# Shaping a minibinder for a viral histone-like protein

The target is a viral histone-like protein from an uncultured bacterium, and the sequence used here may be one domain of it. The site of interest combines a helical surface, where nonpolar and charged side chains mingle, with a proline-rich stretch of strand and loop.

Target sequence: MKKNEIIKLISKRLDIQKNTVEDVLETFLDIARQELENGGEIPIPPLGRFKVQKYKERNSRNPKTGEAITVPAKNKVVFKQSKFLKESVAGLPPTTMTGIDLQAARKKISGQLSLLD

The starting design is a helical minibinder of 68 residues: MSDKEKLGNAFIEALAELSEKGDVSIDTFLKVLEAFAESMRLLKSGMSVEEAIEYNREKTAKAIREDS

Here is the predicted structure of the unmutated complex.
């Protein structure tokens, strides 16, 4: 789904002018980028959060030659999904539930996620 | 820091509160998003940033209290 399509859907769903929705989205993205650049986290409930995962420089060896090498420090942005999102994507509640209970749980989760579309 | 960024920080605070709460309904998230969007509209219409932030915080606090 493209950014402009998301803006249109939010504008229609909430009855808010598209240029205001665009300002909201752009402001959020600017703040999120700045926070992640500073090593922080950005929560996006109910979906999860973005965070920076830091990996320290370490000494290792080339497995083919045995030569000592330095693996450089690196940072990655990662998304940590919420329990809610993980379970809805997997589509399976705990294995002790009946088939009818599983269908009801999946339908409820799908209905909640569709409100964001 | 611009007025839009100041207001945006209030929204980020609201998202952090929702995340700490856990088990937040999609309806509550949409209400918090609506509060940010409405306060942005008021800011763009000439409301002071301090008043827009207070409006956003009041609506956000209400939505979070009413989450079930």
């Amino acid at each position: 789904m493209k950014k402009n399509e998301i803006i249109k859907l939010i504008s229609k769903r909430l009855d808010i002018q598209k240029n205001t929705v665009e300002d909201v989205l752009e402001t959020f993205l600017d703040i999120a980028r700045q926070e992640l650049e500073n090593g922080g986290e950005i929560p996006i409930p109910p979906l999860g959060r973005f965070k920076v995962q830091k990996y320290k420089e370490r000494n290792s060896r080339n497995p083919k030659t045995g030569e000592a090498i330095t693996v450089p420090a690196k940072n990655k942005v990662v998304f940590k999904q919420s329990k809610f999102l993980k379970e809805s994507v997997a589509g399976l509640p705990p294995t002790t539930m009946t088939g009818i209970d599983l269908q009801a749980a999946r339908k409820k989760i799908s209905g909640q996620l569709s409100l964001l579309d | 820091m611009s007025d839009k960024e100041k207001l945006g920080n209030a929204f980020i605070e609201a998202l952090a509160e929702l995340s700490e709460k856990g088990d937040v309904s999609i309806d509550t998230f949409l209400k918090v998003l609506e509060a940010f969007a409405e306060s942005m509209r008021l800011l763009k219409s000439g409301m002071s940033v301090e008043e827009a932030i207070e409006y956003n915080r009041e609506k956000t606090a209400k939505a979070i209290r009413e989450d079930s």

All structures and binding changes described here are a computational model's predictions, not experimental observations. Each round mutates the baseline, the best design so far, and is judged against it.

## 1. Glu5Lys + Ser19Asp + Asp27Glu

What comes of changing charges on binder helix 1 and lengthening an acid on helix 2?

Prediction: The trio is predicted to improve binding and becomes the baseline. The starting design has no reliable placement, but this variant settles onto the target. Lys5 forms a salt bridge with target Asp30, hydrogen-bonds to Gln34 and rests against Ile31. Asp19 pairs with target Arg49 and lies against Pro43, while Glu27 makes no lasting contact. Complementary charges probably help, though no mutation is tested alone.

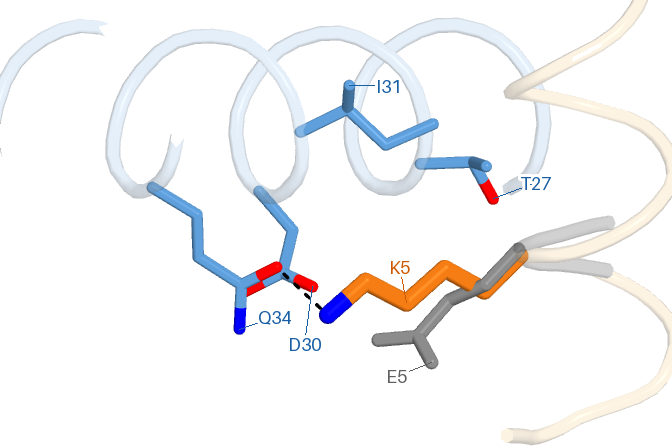
Glu5Lys, with the old side chain in gray, the new one in orange, and target Thr27, Asp30, Ile31 and Gln34 in blue. Only one of the repeated predictions is pictured each time, with dashes for its possible hydrogen bonds; the description keeps to bonds found in a majority of the models.

## 2. Lys62Glu

Does reversing a charge on binder helix 3 matter?

Prediction: The mutation is computed to be unfavorable and is dropped. Lys62 has no regular partner on the target, yet with glutamate the binder's placement becomes uncertain. The contacts do not explain this.

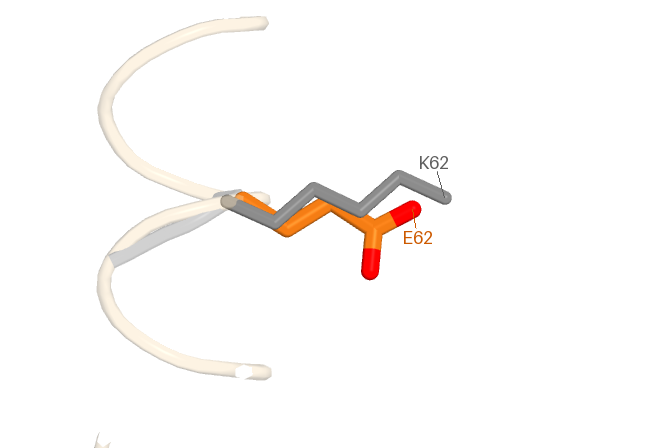
Lys62Glu, overlaid on the baseline's pose, with no target residue near enough to draw.

## 3. Gly8Arg

How does arginine fare in place of a glycine in helix 1?

Prediction: This variant is predicted to bind worse, so Gly8 stays. The glycine grazes target Thr27 and Ile31, and with arginine no dependable complex emerges. The helix may pass too close to the target to admit a side chain.

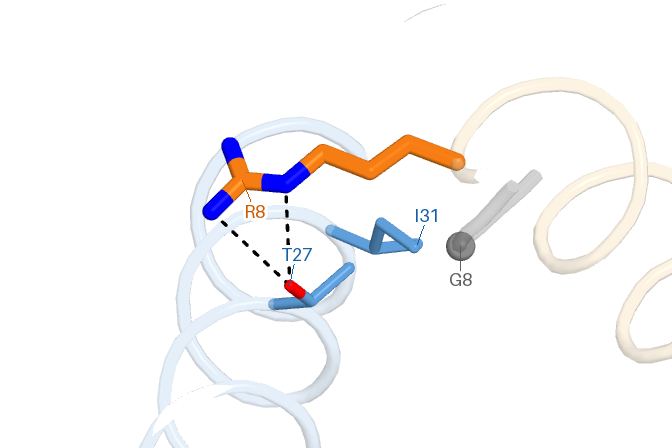
Gly8Arg beside target Thr27 and Ile31.

## 4. Val24Gly

What if the loop between binder helices 1 and 2 loses a side chain?

Prediction: The change is computed to be favorable and is carried forward. Val24 only brushes target Pro46. Gly24 brushes both Pro46 and Phe84, and binder Ile26 now settles against Pro46. A more flexible loop may let the start of helix 2 seat itself better.

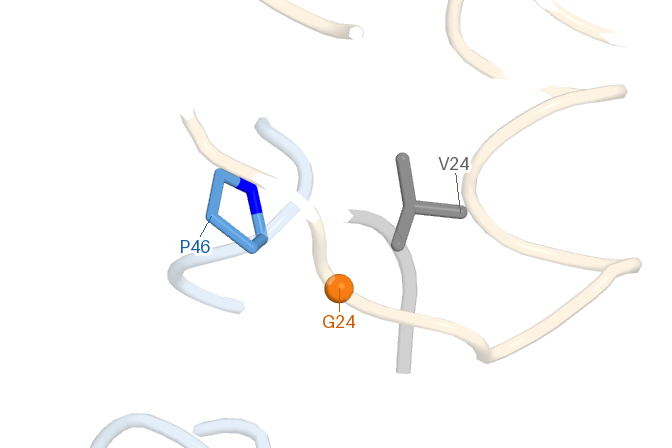
Val24Gly near target Pro46, with the old binder overlaid on the new pose.

## 5. Lys4Ala + Ile26Tyr

What follows from trimming a lysine on helix 1 and adding an aromatic ring to helix 2?

Prediction: The pair is predicted to impair binding severely and is discarded. In the baseline, Lys4 forms a salt bridge with target Asp23, and Ile26 nestles against target Pro46 and Phe84. The variant cannot be placed reliably. The lost charge pair, the bulkier ring or both could be responsible.

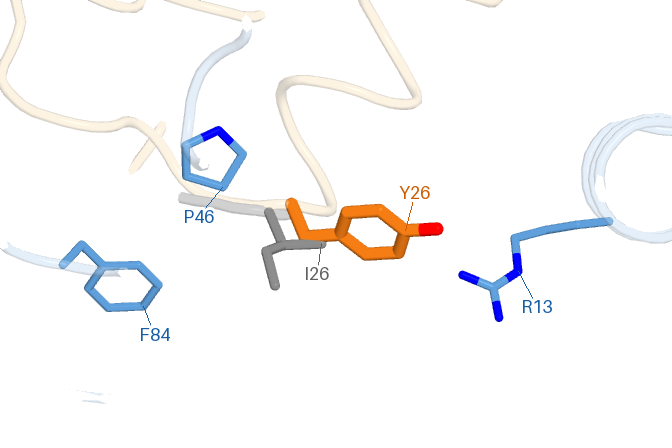
Ile26Tyr among target Arg13, Pro46 and Phe84.

## 6. Gly8Ala

How does a single methyl group do at binder position 8?

Prediction: Alanine is computed to be strongly unfavorable, and glycine remains. Its light contact with target Thr27 and Ile31 gives way to an uncertain pose. Alanine usually suits helices, so a tight fit against the target is a plausible cause, although size does not explain why it fares worse than arginine.

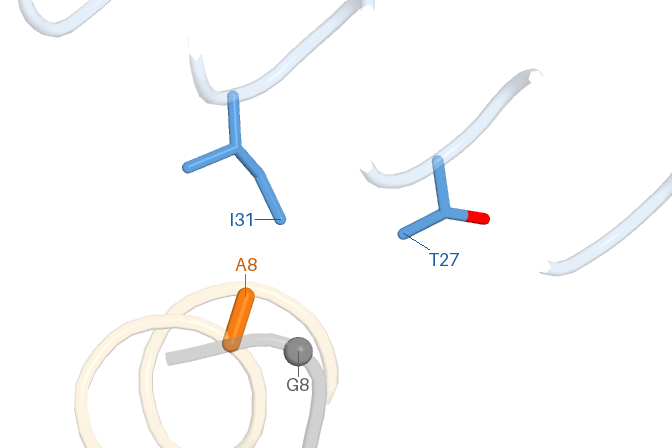
Gly8Ala next to target Thr27 and Ile31.

## 7. Lys4Met + Glu34Lys + Lys44Glu

What happens when charges are redistributed across helices 1 and 2?

Prediction: The variant is predicted to bind about as well, and the baseline stands. Binder Lys4 and Lys44 both give up salt bridges with target Asp23: Met4 skims Thr27, and Glu44 puts a like charge near Asp23. Where Glu34 leans on target Leu14, Lys34 hydrogen-bonds to its backbone and meets Ile16.

Binder Ala37 also gains target Ile16, while binder Phe29 and Met40 lose their packing with Pro46 and Thr20, respectively. Gains and losses may cancel.

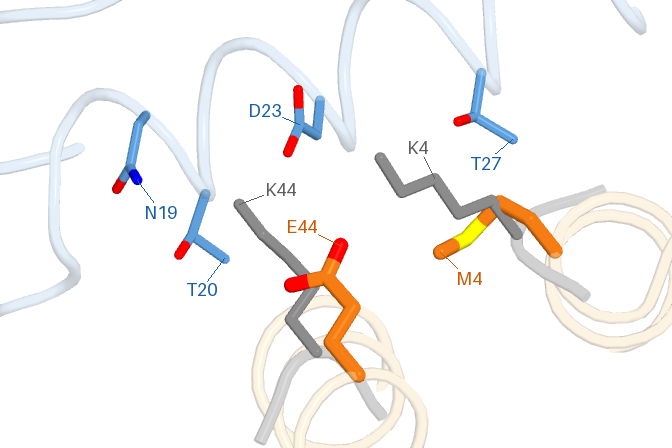
Lys44Glu and Lys4Met with target Asn19, Thr20, Asp23 and Thr27.

## 8. Arg41Glu

What does swapping a base for an acid do late in helix 2?

Prediction: Glutamate is predicted to improve binding and joins the baseline. Arg41 just reaches target Thr20, whereas Glu41 lightly contacts Ile16, Gln17 and Thr20. Binder Ala37 closes onto target Ile16, and binder Lys44 trades its packing against Asp23 for a hydrogen bond to Thr20. The benefit may come from this stretch of helix resettling.

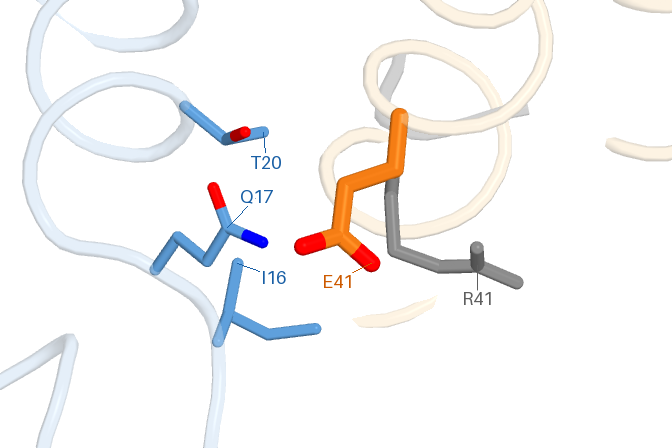
Arg41Glu facing target Ile16, Gln17 and Thr20.

## 9. Leu33Arg

What is the effect of a positive charge midway along helix 2?

Prediction: The design is predicted to bind far worse, so Leu33 is retained. Leucine sits against target Leu14, and with arginine the complex is no longer well defined. This nonpolar spot probably accommodates a charge poorly.

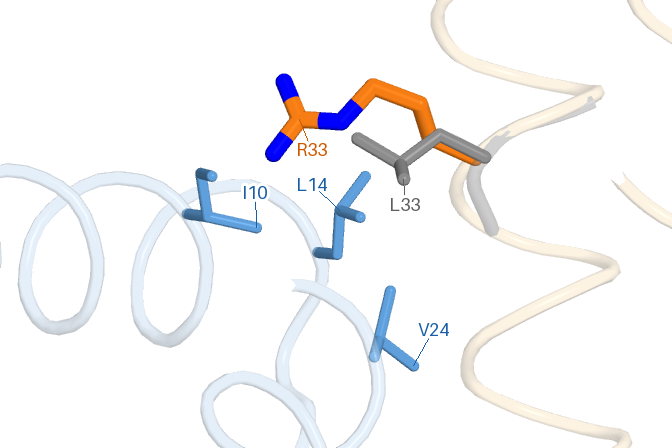
Leu33Arg, overlaid on the baseline's pose, with target Ile10, Leu14 and Val24.

## 10. Leu15Val + Glu34Asp + Phe36Tyr

How do three chemically conservative mutations add up?

Prediction: Together they are computed to be highly unfavorable, and none is kept. In the baseline, Leu15 contacts target Pro45, Glu34 contacts Leu14, and Phe36 covers Val24 and Thr27. The variant has no clear binding mode. Shorter side chains may leave gaps, or the added hydroxyl may lack a partner.

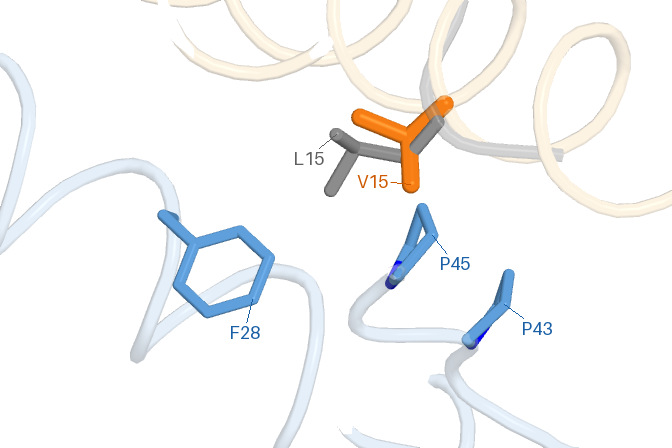
Leu15Val near target Phe28, Pro43 and Pro45.

## 11. Ile12Leu + Glu34Ile + Ala37Leu

What if the binding face is reshaped and made more hydrophobic?

Prediction: This set is predicted to impair binding greatly and is left behind. Baseline Ile12 fits against target Phe28 and Ile31, Glu34 against Leu14, and Ala37 against Ile16. After mutation the placement is unreliable. Shape may matter more here than added nonpolar surface.

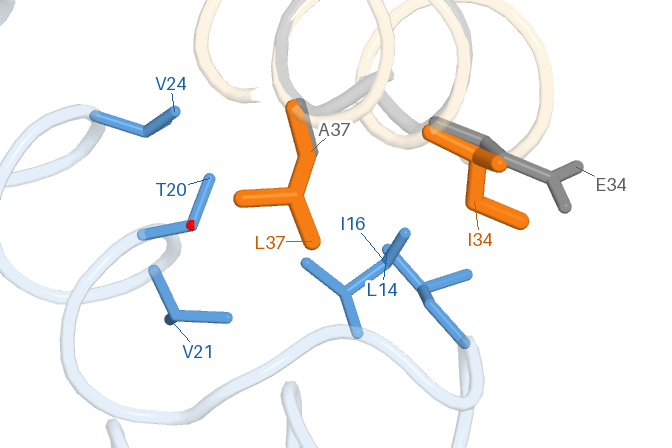
Ala37Leu and Glu34Ile, overlaid on the baseline's pose, with target Leu14, Ile16, Thr20, Val21 and Val24.

## 12. Glu27Asp + Phe36Trp

How does helix 2 respond to a shorter acid and a larger ring?

Prediction: The variant is predicted to bind much worse and is rejected. Neither acid at binder position 27 engages the target. Trp36 keeps target Val24 and Thr27 and adds Phe28. Binder Leu15 gains Pro43 and Glu41 hydrogen-bonds to the Gln17 backbone, but Met40 loses Asp23. These contacts do not readily explain so large a setback.

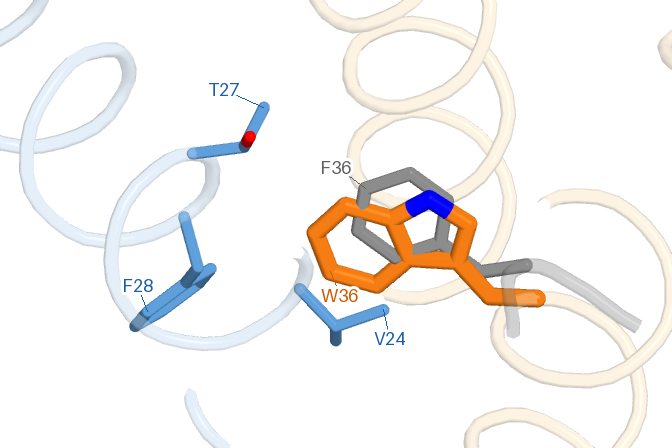
Phe36Trp against target Val24, Thr27 and Phe28.

## 13. Leu18Phe + Ile26Val

What results from enlarging a side chain on helix 1 and shrinking one on helix 2?

Prediction: The exchange is computed to be very unfavorable, leaving the baseline unchanged. Phe18 meets target Pro45 as leucine does, and binder Leu15 gains Phe28. However, Val26 only grazes target Pro46, where isoleucine presses on both Pro46 and Phe84. That loss is a plausible cause, though it is not isolated.

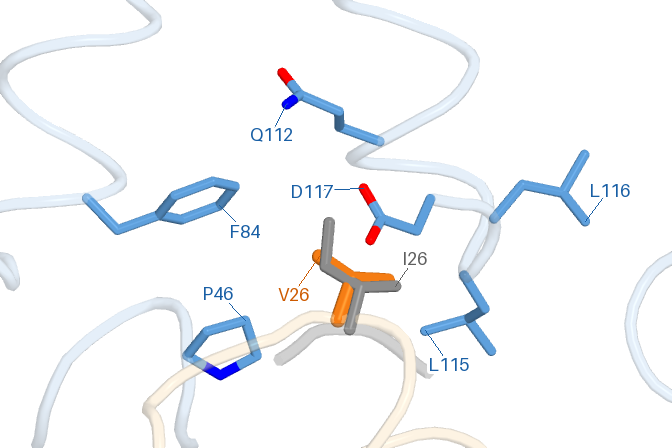
Ile26Val with target residues including Pro46, Phe84, Leu115 and Leu116.

## 14. Asn9His + Phe36Tyr + Ala37Asn

What do a histidine on helix 1 and new polar groups on helix 2 bring?

Prediction: The combination is predicted to impair binding sharply and is set aside. Baseline Asn9 skims target Ile31, Phe36 lies over Val24 and Thr27, and Ala37 abuts Ile16. The variant finds no convincing pose, perhaps because polar groups are costly to bury against this largely nonpolar surface.

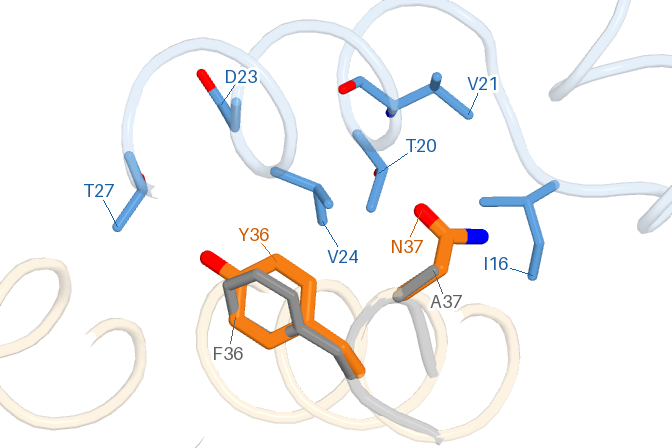
Phe36Tyr and Ala37Asn, overlaid on the baseline's pose, with target residues including Ile16, Thr20, Val24 and Thr27.

## 15. Leu15Pro + Asp19Ser + Glu34Arg

What happens with proline and serine in helix 1 and arginine in helix 2?

Prediction: This design is predicted to bind far worse and is not adopted. Pro15 keeps leucine's contact with target Pro45 and adds Pro43, while Arg34 adds a hydrogen bond to the backbone of target Leu14. Ser19, however, loses the Arg49 salt bridge and merely brushes Pro43.

Binder Phe29 gains Pro45, but Ile12 loses Ile31 and Ile26 loses Phe84. The missing charge pair and a proline-distorted helix are both possible causes.

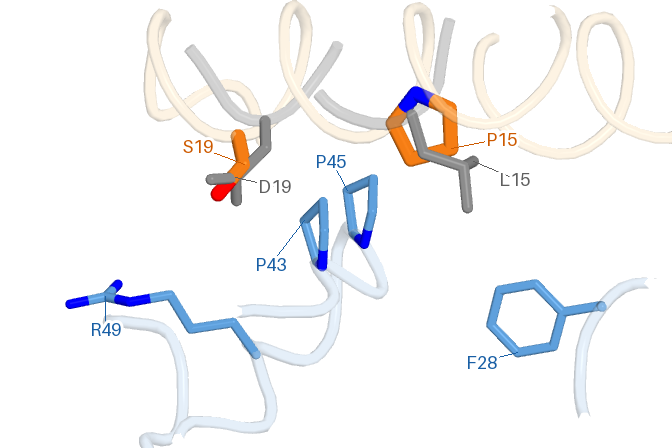
Leu15Pro and Asp19Ser beside target Phe28, Pro43, Pro45 and Arg49.

## 16. Phe29Val

Does replacing this helix 2 ring with a small branched side chain matter?

Prediction: The mutation is computed to be roughly neutral, and Phe29 stays. Phenylalanine lightly touches target Pro45 and Pro46. Valine sits more firmly on Pro45, but binder Leu18 loses that same proline, suggesting an even trade.

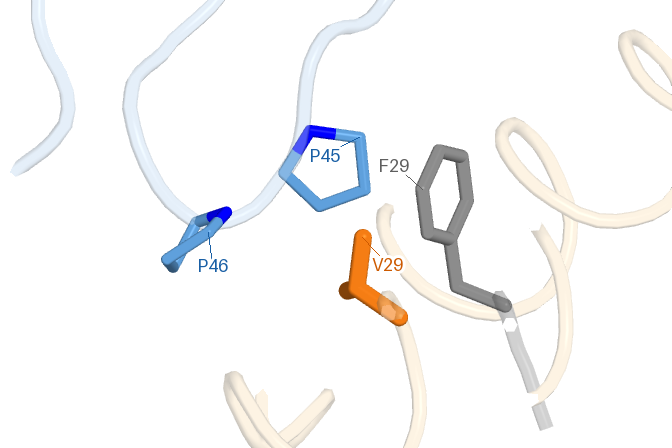
Phe29Val near target Pro45 and Pro46.

## 17. Leu15Ile + Glu38Tyr + Met40Glu

What if branching changes on helix 1 while helix 2 gains a ring and relocates an acid?

Prediction: The set is computed to be strongly unfavorable and is dropped. Baseline Leu15 rests on target Pro45, Glu38 grazes Ile16, and Met40 spans Thr20, Asp23 and Val24. The variant's position is unresolved. Repulsion between Glu40 and target Asp23 is one possible reason.

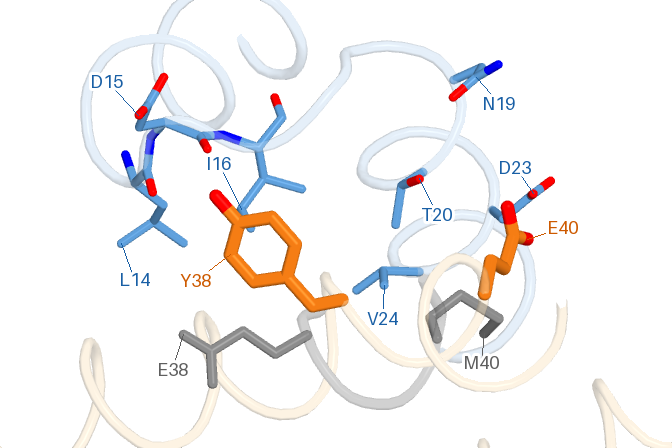
Met40Glu and Glu38Tyr, overlaid on the baseline's pose, with target residues including Ile16, Thr20, Asp23 and Val24.

## 18. Lys5Met + Glu34Lys

What if helix 1 gives up a lysine and helix 2 acquires one?

Prediction: The variant is predicted to bind better and becomes the baseline. By this stage Lys5 has only glancing contacts with target Thr27, Asp30, Ile31 and Gln34, without its earlier salt bridge. Met5 lies snugly against Asp30 and Ile31, and Lys34 keeps glutamate's contact with target Leu14. Methionine's flexible, nonpolar chain may suit Ile31, but either mutation could supply the gain.

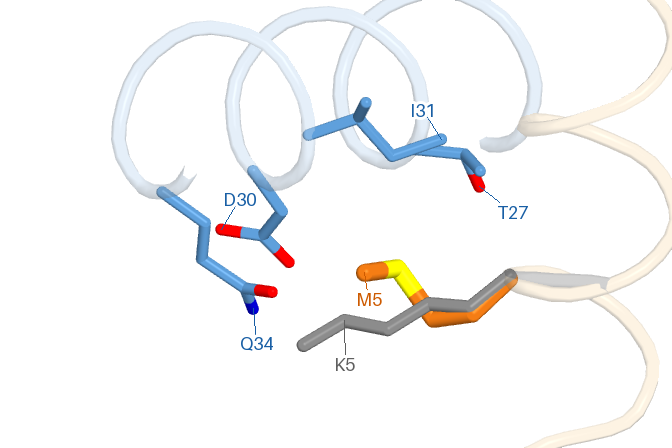
Lys5Met with target Thr27, Asp30, Ile31 and Gln34.

## 19. Gly8Phe + Phe29Trp + Lys44Arg

How do larger side chains fare across helices 1 and 2?

Prediction: The trio is predicted to impair binding heavily and is discarded. Baseline Gly8 skims target Thr27 and Ile31, and Phe29 brushes Pro45 and Pro46. Lys44 hydrogen-bonds to target Thr20 and pairs with Asp23. No trustworthy pose survives the mutations. Crowding at position 8 would fit rounds 3 and 6, though the other changes may contribute.

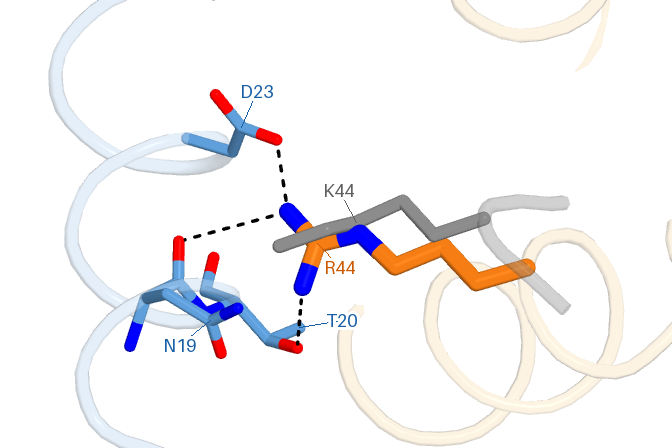
Lys44Arg near target Asn19, Thr20 and Asp23.

## What the predictions favor

The best design comes from round 18 and is predicted to bind far better than the start. It carries Glu5Met + Ser19Asp + Val24Gly + Asp27Glu + Glu34Lys + Arg41Glu.

Final sequence: MSDKMKLGNAFIEALAELDEKGDGSIETFLKVLKAFAESMELLKSGMSVEEAIEYNREKTAKAIREDS

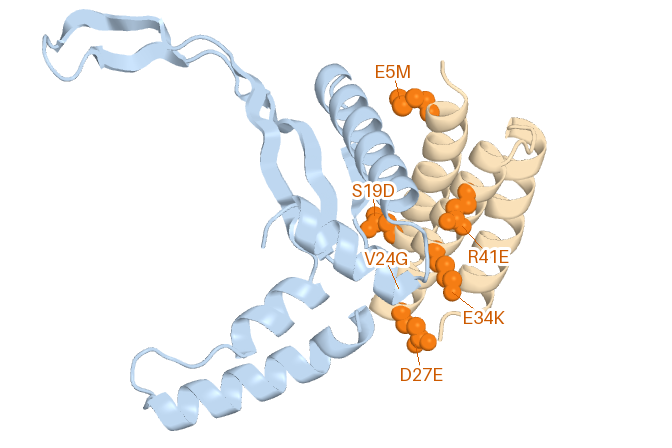
The final complex, with the target in pale blue, the binder in pale orange and side chains that differ from the start as orange spheres.

The predictions favor a closely fitted nonpolar face on two binder helices. On helix 1, Met5, Phe11 and Ile12 cover the patch around target Phe28 and Ile31, while Leu15 and Leu18 meet Pro45. On helix 2, Ile26 fits against target Pro46, Phe84 and Leu116, with Leu30 also on Leu116. Further along, binder Leu33 meets Leu14, Phe36 covers Val24 and Thr27, small Ala37 sits by Ile16, and Met40 spans Thr20 to Val24.

Polar partners complete the face. Binder Asp19 pairs with target Arg49, and Glu41 hydrogen-bonds to the Gln17 backbone. Binder Lys4 and Lys44 pair with target Asp23, although round 7 suggests that those bridges can be traded away. Glycine is favored at binder position 8 and in the loop at 24.

The clearest things to avoid are a side chain at binder position 8, arginine at 33 and, for unexplained reasons, glutamate at 62. Combined mutations warn more tentatively against resizing Ile26, replacing Leu15, enlarging Phe36 or Ala37, or putting an acid at 40.